# A nanobody against the helical face of a MerR-type protein

An arginine, long and positively charged, stood out from a helical surface rich in alanine and leucine, with glutamates nearby. This was the binding site on the target, an HTH merR-type domain-containing protein from Micrococcales, whose sequence here may be just one domain. Every structure and outcome below was computed, with the effect of each change inferred from a modelled complex rather than measured.

Target sequence: MVDVVDTTRTFSIGELARLAGVSVHTLRWYEAEGLFPRDVPRTSGGRRVYAHDSLAWLALLGRLRESGAPIALLREYAALVRAGSGNEAERLALLRAHERSLDAQIESLIACRQVIHDKAAGYQEALVARGLL

Starting nanobody: QVQLAESGGGLVQAGGSLRLSCAASGRTDSALYMGWFRQAPGKERDFVAGIDVGDGDTYYADSVKGRFTITRDNYKNTLYLQMDSLKPEDTAVYYCKGLYYDPSLNEYLTVWGQGTLVTVSS

Predicted complex (target, then binder):
């Protein structure tokens, strides 16, 4: 399933934060919210060790959050990935539900844009009629 | 809260048929997905068949395509698995699984049934 090239690469929390463009606090929060696809192991000294695919995962999370995916959805998605193979249809159903929510929002925004357009047209007519344009 | 209860398992000869049922109770109107998994002794749970409740698409593992049919009765909140042309390799405990959204908690929930044993003798 996953095409993994270098499985030996790991990141410290500081290195991962820098490369991903997020704070260390944000990474700790992601872990606390259950947003990682695997439990984050620690060294004997207590430091977090992030797997080779962590940077790509954070990029995906970032895109999903930008699209307005609620934390509850991201949490369940991460839990499905953490559970391993065999639940891809469930992941798809979850993402399709989010797509339908986005489609509804897009439709609402299109309607709102039309209301604003019509209102602006009304003011332009009024300004023309007054000779102010 | 959602509960799932499987039934219809039993002993059947190779080439025979069996129909599994999964009755859902509780808040069943928020389902996103329902499906069947199976676990043979000493093995992990494997996907068998699933249905996307939102758009009705169905999915099958390659090993069961053409032999098994998943259906859902929305009025009875019951998921079915019709199993035809059964093979000894289909012997397993079969589990029903559902993915639900709880708007009161703003959380997604995965729910499993307790399992029903299917034994296919040669």
């Amino acid at each position: 399933m996953v095409d993994v090239v270098d499985t030996t690469r790991t990141f410290s929390i500081g290195e991962l934060a820098r490369l991903a463009g997020v704070s260390v606090h944000t990474l700790r929060w992601y872990e606390a919210e259950g947003l990682f696809p695997r439990d984050v192991p620690r060294t004997s000294g207590g430091r977090r060790v992030y797997a080779h695919d962590s940077l790509a995962w954070l990029a995906l999370l970032g895109r999903l959050r930008e699209s307005g995916a609620p934390i509850a959805l991201l949490r369940e998605y991460a839990a499905l990935v953490r559970a391993g193979s065999g639940n891809e249809a469930e992941r798809l159903a979850l993402l399709r539900a989010h797509e339908r929510s986005l489609d509804a929002q897009i439709e609402s925004l299109i309607a709102c844009r039309q209301v604003i357009h019509d209102k602006a047209a009304g003011y332009q007519e009024a300004l023309v009629a007054r000779g102010l344009l | 809260q959602v509960q799932l209860a499987e039934s219809g398992g039993g002993l059947v000869q190779a080439g025979g048929s069996l129909r599994l049922s999964c009755a859902a109770s509780g808040r069943t109107d928020s389902a996103l997905y329902m499906g069947w998994f199976r676990q043979a002794p000493g093995k992990e749970r494997d996907f068998v068949a699933g249905i996307d409740v939102g758009d009705g698409d169905t999915y099958y593992a390659d090993s069961v395509k053409g032999r098994f049919t998943i259906t859902r009765d929305n009025y009875k909140n019951t998921l079915y698995l019709q199993m035809d042309s059964l093979k000894p390799e289909d012997t397993a405990v079969y589990y029903c699984k559902g993915l639900y959204y709880d708007p009161s908690l703003n959380e997604y929930l995965t729910v499993w049934g307790q399992g029903t044993l299917v034994t296919v003798s040669s």

Numbering ran sequentially along each chain, without an antibody numbering scheme. All replacements were in the binder, and each variant was built on and compared with the best design so far.

## The patch at target A89 and E90

Y33->F removed the hydroxyl from a CDR1 ring that rested on target A89 and E90. This was predicted to boost binding greatly, and the variant became the best design so far. F33 touched the same residues, so the contacts alone did not explain the gain. Perhaps the hydroxyl had been partly buried without a good hydrogen-bond partner.

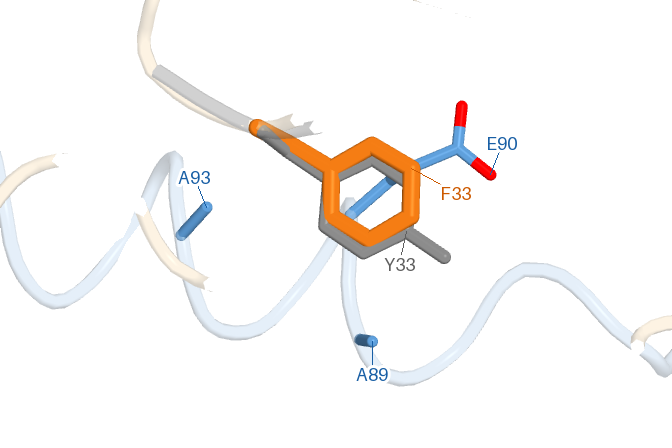
Y33->F beside target A89, E90 and A93, with the old side chain gray, the new one orange and target residues blue. These views use one predicted model apiece and draw its polar contacts as dashes; the text goes by what most predictions agree on, which may be fewer bonds.

The next variant paired F33->Y, on that same patch, with Y108->E, where the CDR3 tyrosine lay against target A72, L73, E76 and L94. The pair was expected to hurt badly, and the model could not place the binder reliably. Besides undoing the earlier gain, it exchanged a broad ring for an acid that target E76 may have repelled.

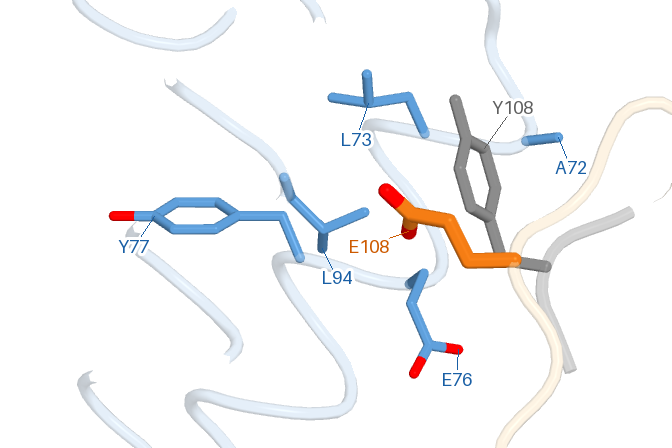
Y108->E overlaid on the earlier pose, with target A72, L73, E76, Y77 and L94.

## The loops between target E76 and R96

D57->K changed a CDR2 aspartate salt-bridged to target R96, while L99->F enlarged a CDR3 leucine touching target E76. Together they were predicted to destabilize the complex severely, leaving its geometry uncertain. Lysine could have repelled R96, or phenylalanine could have crowded the helix.

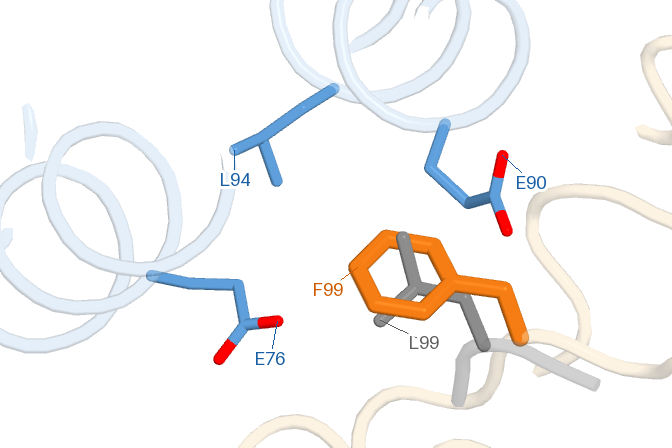
L99->F with target E76, E90 and L94.

L32->D altered a CDR1 contact with target L94 and A97, and Y108->H shrank the ring on the A72 and L73 patch. This variant was predicted to be very harmful, and no dependable binding mode emerged. Both replacements put more polar groups against largely nonpolar surface, a plausible cost.

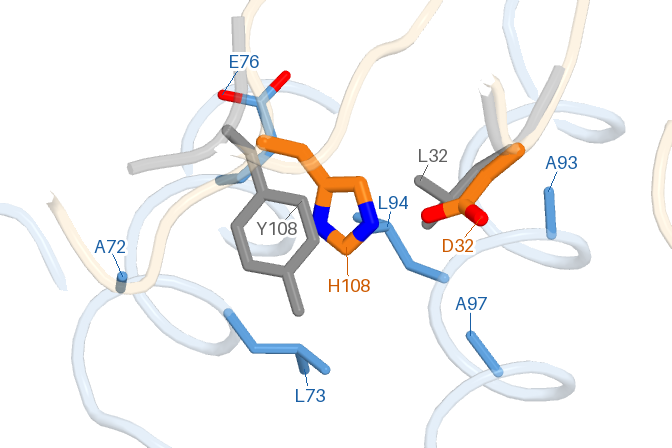
Y108->H and L32->D overlaid on the earlier pose, with target A72, L73, E76, A93, L94 and A97.

V53->T added a hydroxyl at a CDR2 position with no consistent target contact. It was predicted to be harmless but no improvement, and was not kept. Threonine, similar in shape to valine, also stayed clear of the target.

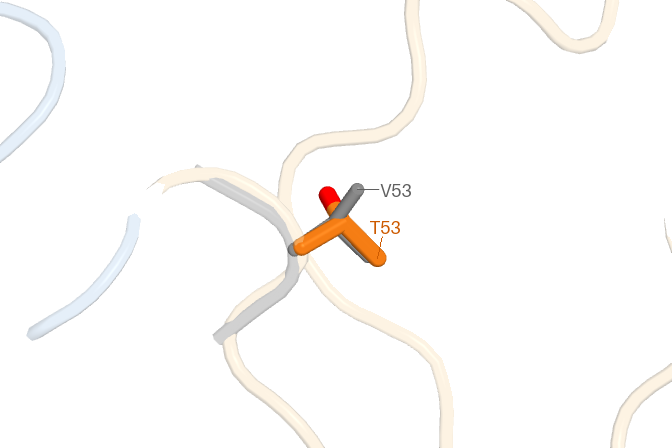
V53->T, with no target residue near enough to draw.

D57->Y, Y59->W and N106->D came together. D57 had paired with target R96, Y59 had leaned on A89 and L92 and hydrogen-bonded to R96, and N106 had grazed A72. Predicted binding was essentially unchanged, so the best design so far stood.

Y57 only brushed R96, W59 lost the hydrogen bond but reached A93, and D106 still grazed A72. Elsewhere in the binder, F33 gained contact with target A93, F47 with A89, and D52 formed a salt bridge to R100. These additions may have offset the lost polar bonds.

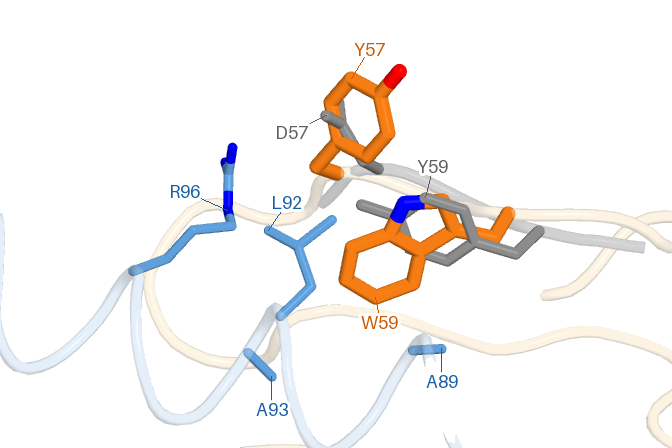
Y59->W and D57->Y with target A89, L92, A93 and R96.

Another variant combined F33->I, over target A89 and E90, with E107->R, at the fringe of A72, and Y108->H, on the patch running from A72 to L94. It was expected to diminish binding sharply, and its docking was unresolved. Changing two interface rings at once may have removed too much nonpolar contact, though neither could be blamed individually.

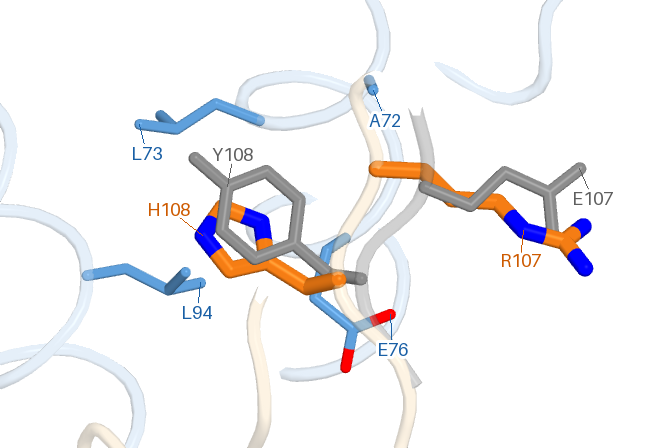
Y108->H and E107->R overlaid on the earlier pose, with target A72, L73, E76 and L94.

## The surroundings of target A93 and E90

D52->L replaced a CDR2 aspartate that touched target A93 and formed a salt bridge with R96. Alongside it, K97->R changed the CDR3 partner that lay against and ion-paired with target E90. The combination was predicted to stabilize the complex, and both were carried forward.

L52 nestled against A89, L92, A93 and R96, while R97 kept the E90 salt bridge. Binder L32 gained contact with A93, and Y59 lost A89. Leucine plausibly suited this mostly nonpolar spot better than a charge did, although the two replacements were not separated.

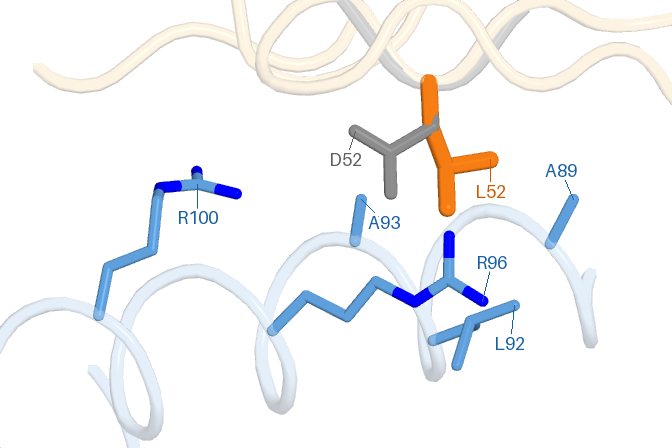
D52->L with target A89, L92, A93, R96 and R100.

R97->K restored lysine as the partner of target E90, and Y108->K removed the ring from A72, L73, E76 and L94. A large loss of binding was predicted, with no trustworthy arrangement of the chains. Lysine at 97 had formed the salt bridge before, so suspicion fell on position 108, where a flexible chain probably covered the patch poorly.

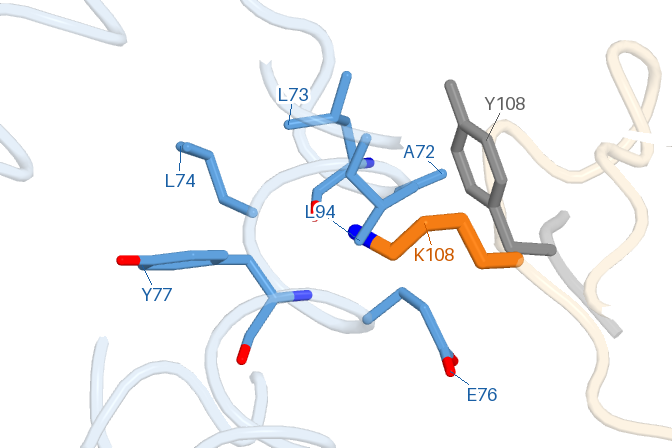
Y108->K overlaid on the earlier pose, with target A72, L73, L74, E76, Y77 and L94.

## The rim near target A72 and R100

F33->P took the ring off target A89 and E90, while G54->H and N106->P changed residues that skimmed R100 and A72, respectively. The set was expected to hurt greatly, and the binder's position became unclear. Lost ring contact and proline's constraints on the backbone were both possible causes.

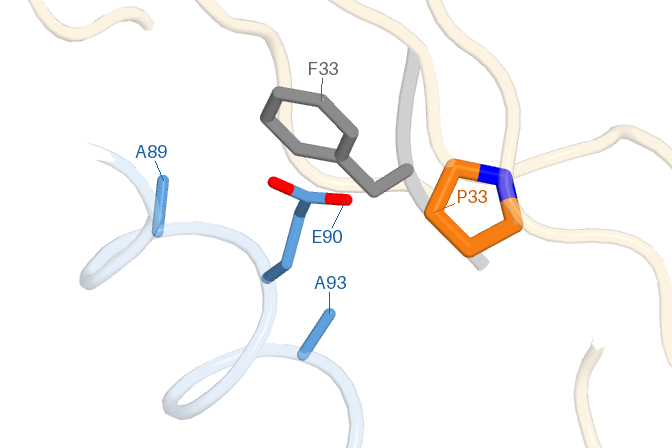
F33->P overlaid on the earlier pose, with target A89, E90 and A93.

A31->I in CDR1 and L105->S in CDR3 changed positions without lasting target contact, and E107->A trimmed a side chain just reaching A72. This trio was predicted to be helpful and became the best design so far.

I31 and S105 remained off the target, and A107 still only brushed A72. Binder L32, D55 and L99 actually lost their packing against target L94, R96 and E76, respectively. The contacts therefore did not explain the improvement.

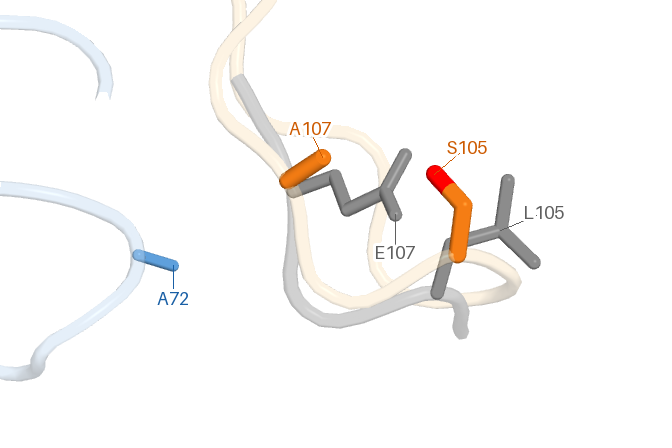
E107->A and L105->S with target A72.

## The nonpolar patches at target L92 and L73

L52->Y enlarged the side chain against target L92, A93 and R96, G54->P stiffened the loop beside R100, and Y108->F removed the hydroxyl from the ring on the L73 patch. The result was predicted to be strongly destabilizing, and the model settled on no clear complex. Crowding or backbone strain in CDR2 could have sufficed, so the value of the Y108 hydroxyl remained unknown.

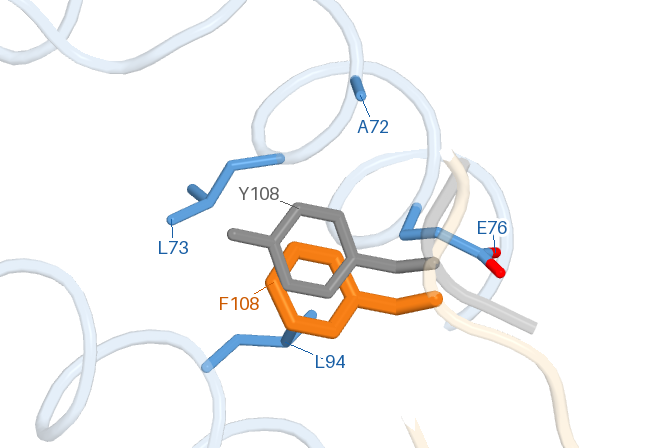
Y108->F with target A72, L73, E76 and L94.

Y108->D, made alone, changed the residue covering target A72, L73, E76 and L94. It was expected to diminish binding drastically, and no reliable placement was found. This tied a loss directly to position 108. A short acid presumably left the leucines uncovered and brought like charge toward E76.

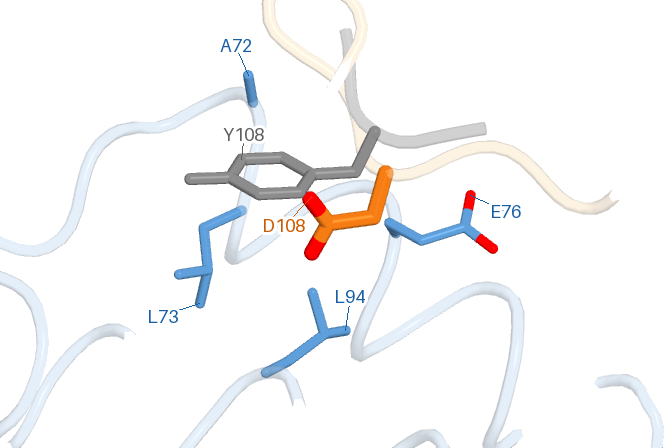
Y108->D overlaid on the earlier pose, with target A72, L73, E76 and L94.

L52->R put a charge where leucine had met target L92, A93 and R96, and R97->K again changed the partner of E90. The prediction was of serious harm, with the binding mode in doubt. Arginine at 52 seemed the likelier cause, since it would sit on nonpolar surface near the positive R96 and R100.

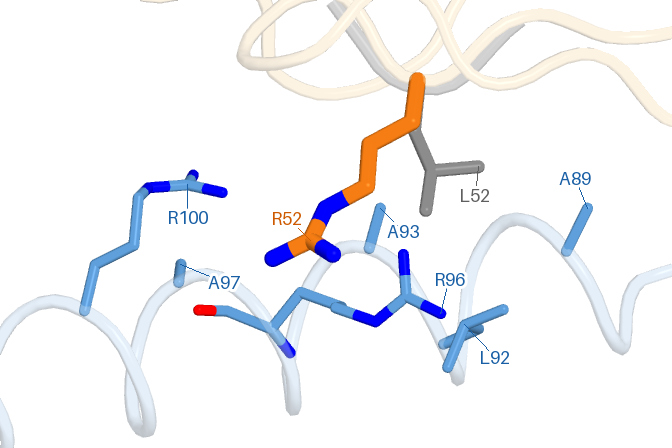
L52->R overlaid on the earlier pose, with target A89, L92, A93, R96, A97 and R100.

## The charged contacts at target E90 and R96

R97->K, at the salt bridge to target E90, was next paired with N106->D, at the edge of A72. The variant was predicted to be neutral and was not adopted. K97 preserved the salt bridge, D106 stayed peripheral, and binder D55 and L99 regained packing against target R96 and E76. Either basic residue apparently served at 97, which pointed to L52 as the likelier source of the gain when D52->L and K97->R came together.

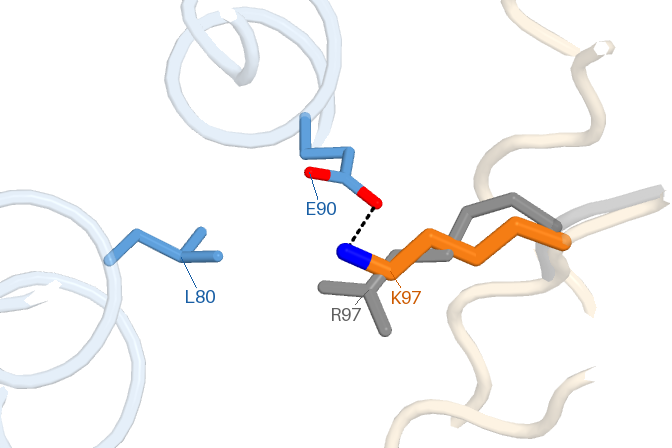
R97->K with target L80 and E90.

G54->S, Y59->D and R97->H changed residues that had grazed target R100, rested on L92 and paired with E90, respectively. They were expected to hurt substantially, and the modelled orientation was unreliable. Aspartate would cover L92 poorly, and histidine, shorter and usually uncharged, was unlikely to sustain the salt bridge.

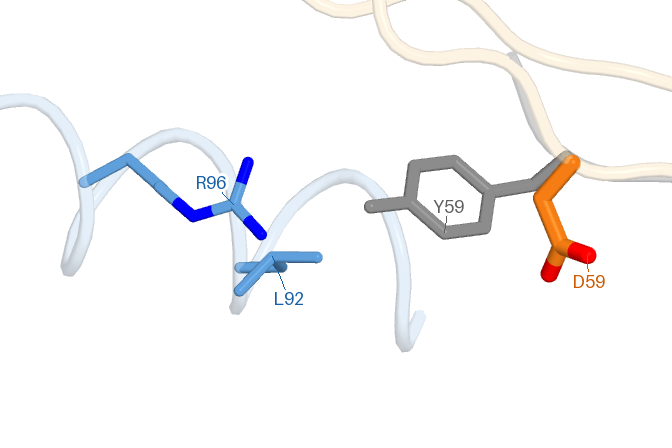
Y59->D overlaid on the earlier pose, with target L92 and R96.

F33->E changed the ring on target A89 and E90, while D57->G and R97->Y replaced the salt-bridge partners of R96 and E90. This was predicted to be highly harmful, and no convincing complex emerged. Placing an acid beside E90 while removing its positive partner probably contributed.

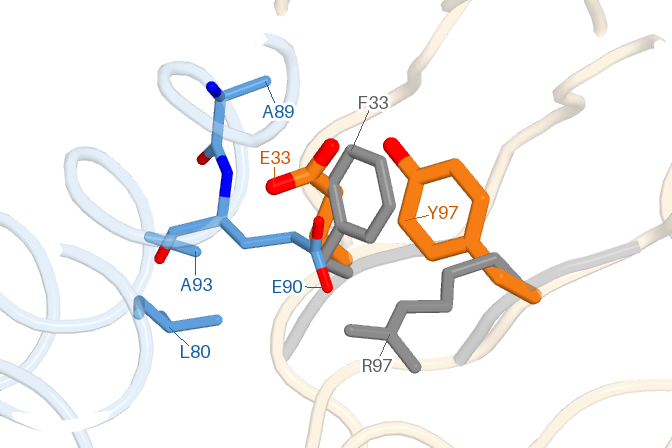
F33->E and R97->Y overlaid on the earlier pose, with target L80, A89, E90 and A93.

## The whole interface

The best design overall carried A31->I, Y33->F, D52->L, K97->R, L105->S and E107->A. It was predicted to bind far better than the starting nanobody, although its modelled interface was only moderately confident.

Final nanobody: QVQLAESGGGLVQAGGSLRLSCAASGRTDSILFMGWFRQAPGKERDFVAGILVGDGDTYYADSVKGRFTITRDNYKNTLYLQMDSLKPEDTAVYYCRGLYYDPSSNAYLTVWGQGTLVTVSS

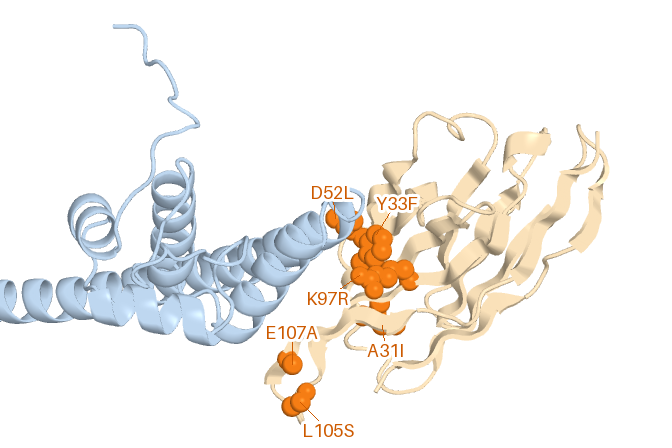
The final complex, with the target pale blue, the binder pale orange and side chains that differ from the start as orange spheres.

For this target, the predictions favored nonpolar side chains on the helices, flanked by complementary charges. The clearest preferences were phenylalanine at binder position 33, over target A89 and E90, and retaining tyrosine at 108, over A72, L73, E76 and L94. Leucine at 52 appeared to suit target L92, A93 and the side of R96, with an aromatic at 59 on L92 and leucine at 99 against E90 and L94.

Target E90 was well served by lysine or arginine at binder position 97. Binder D55 and D57 paired with target R96, although the D57 bridge proved dispensable in one combination. The predictions argued against charges on the nonpolar patches, like charges facing target E76, E90 or R96, and prolines in the loops, with the caution that most of this evidence came from several replacements made together.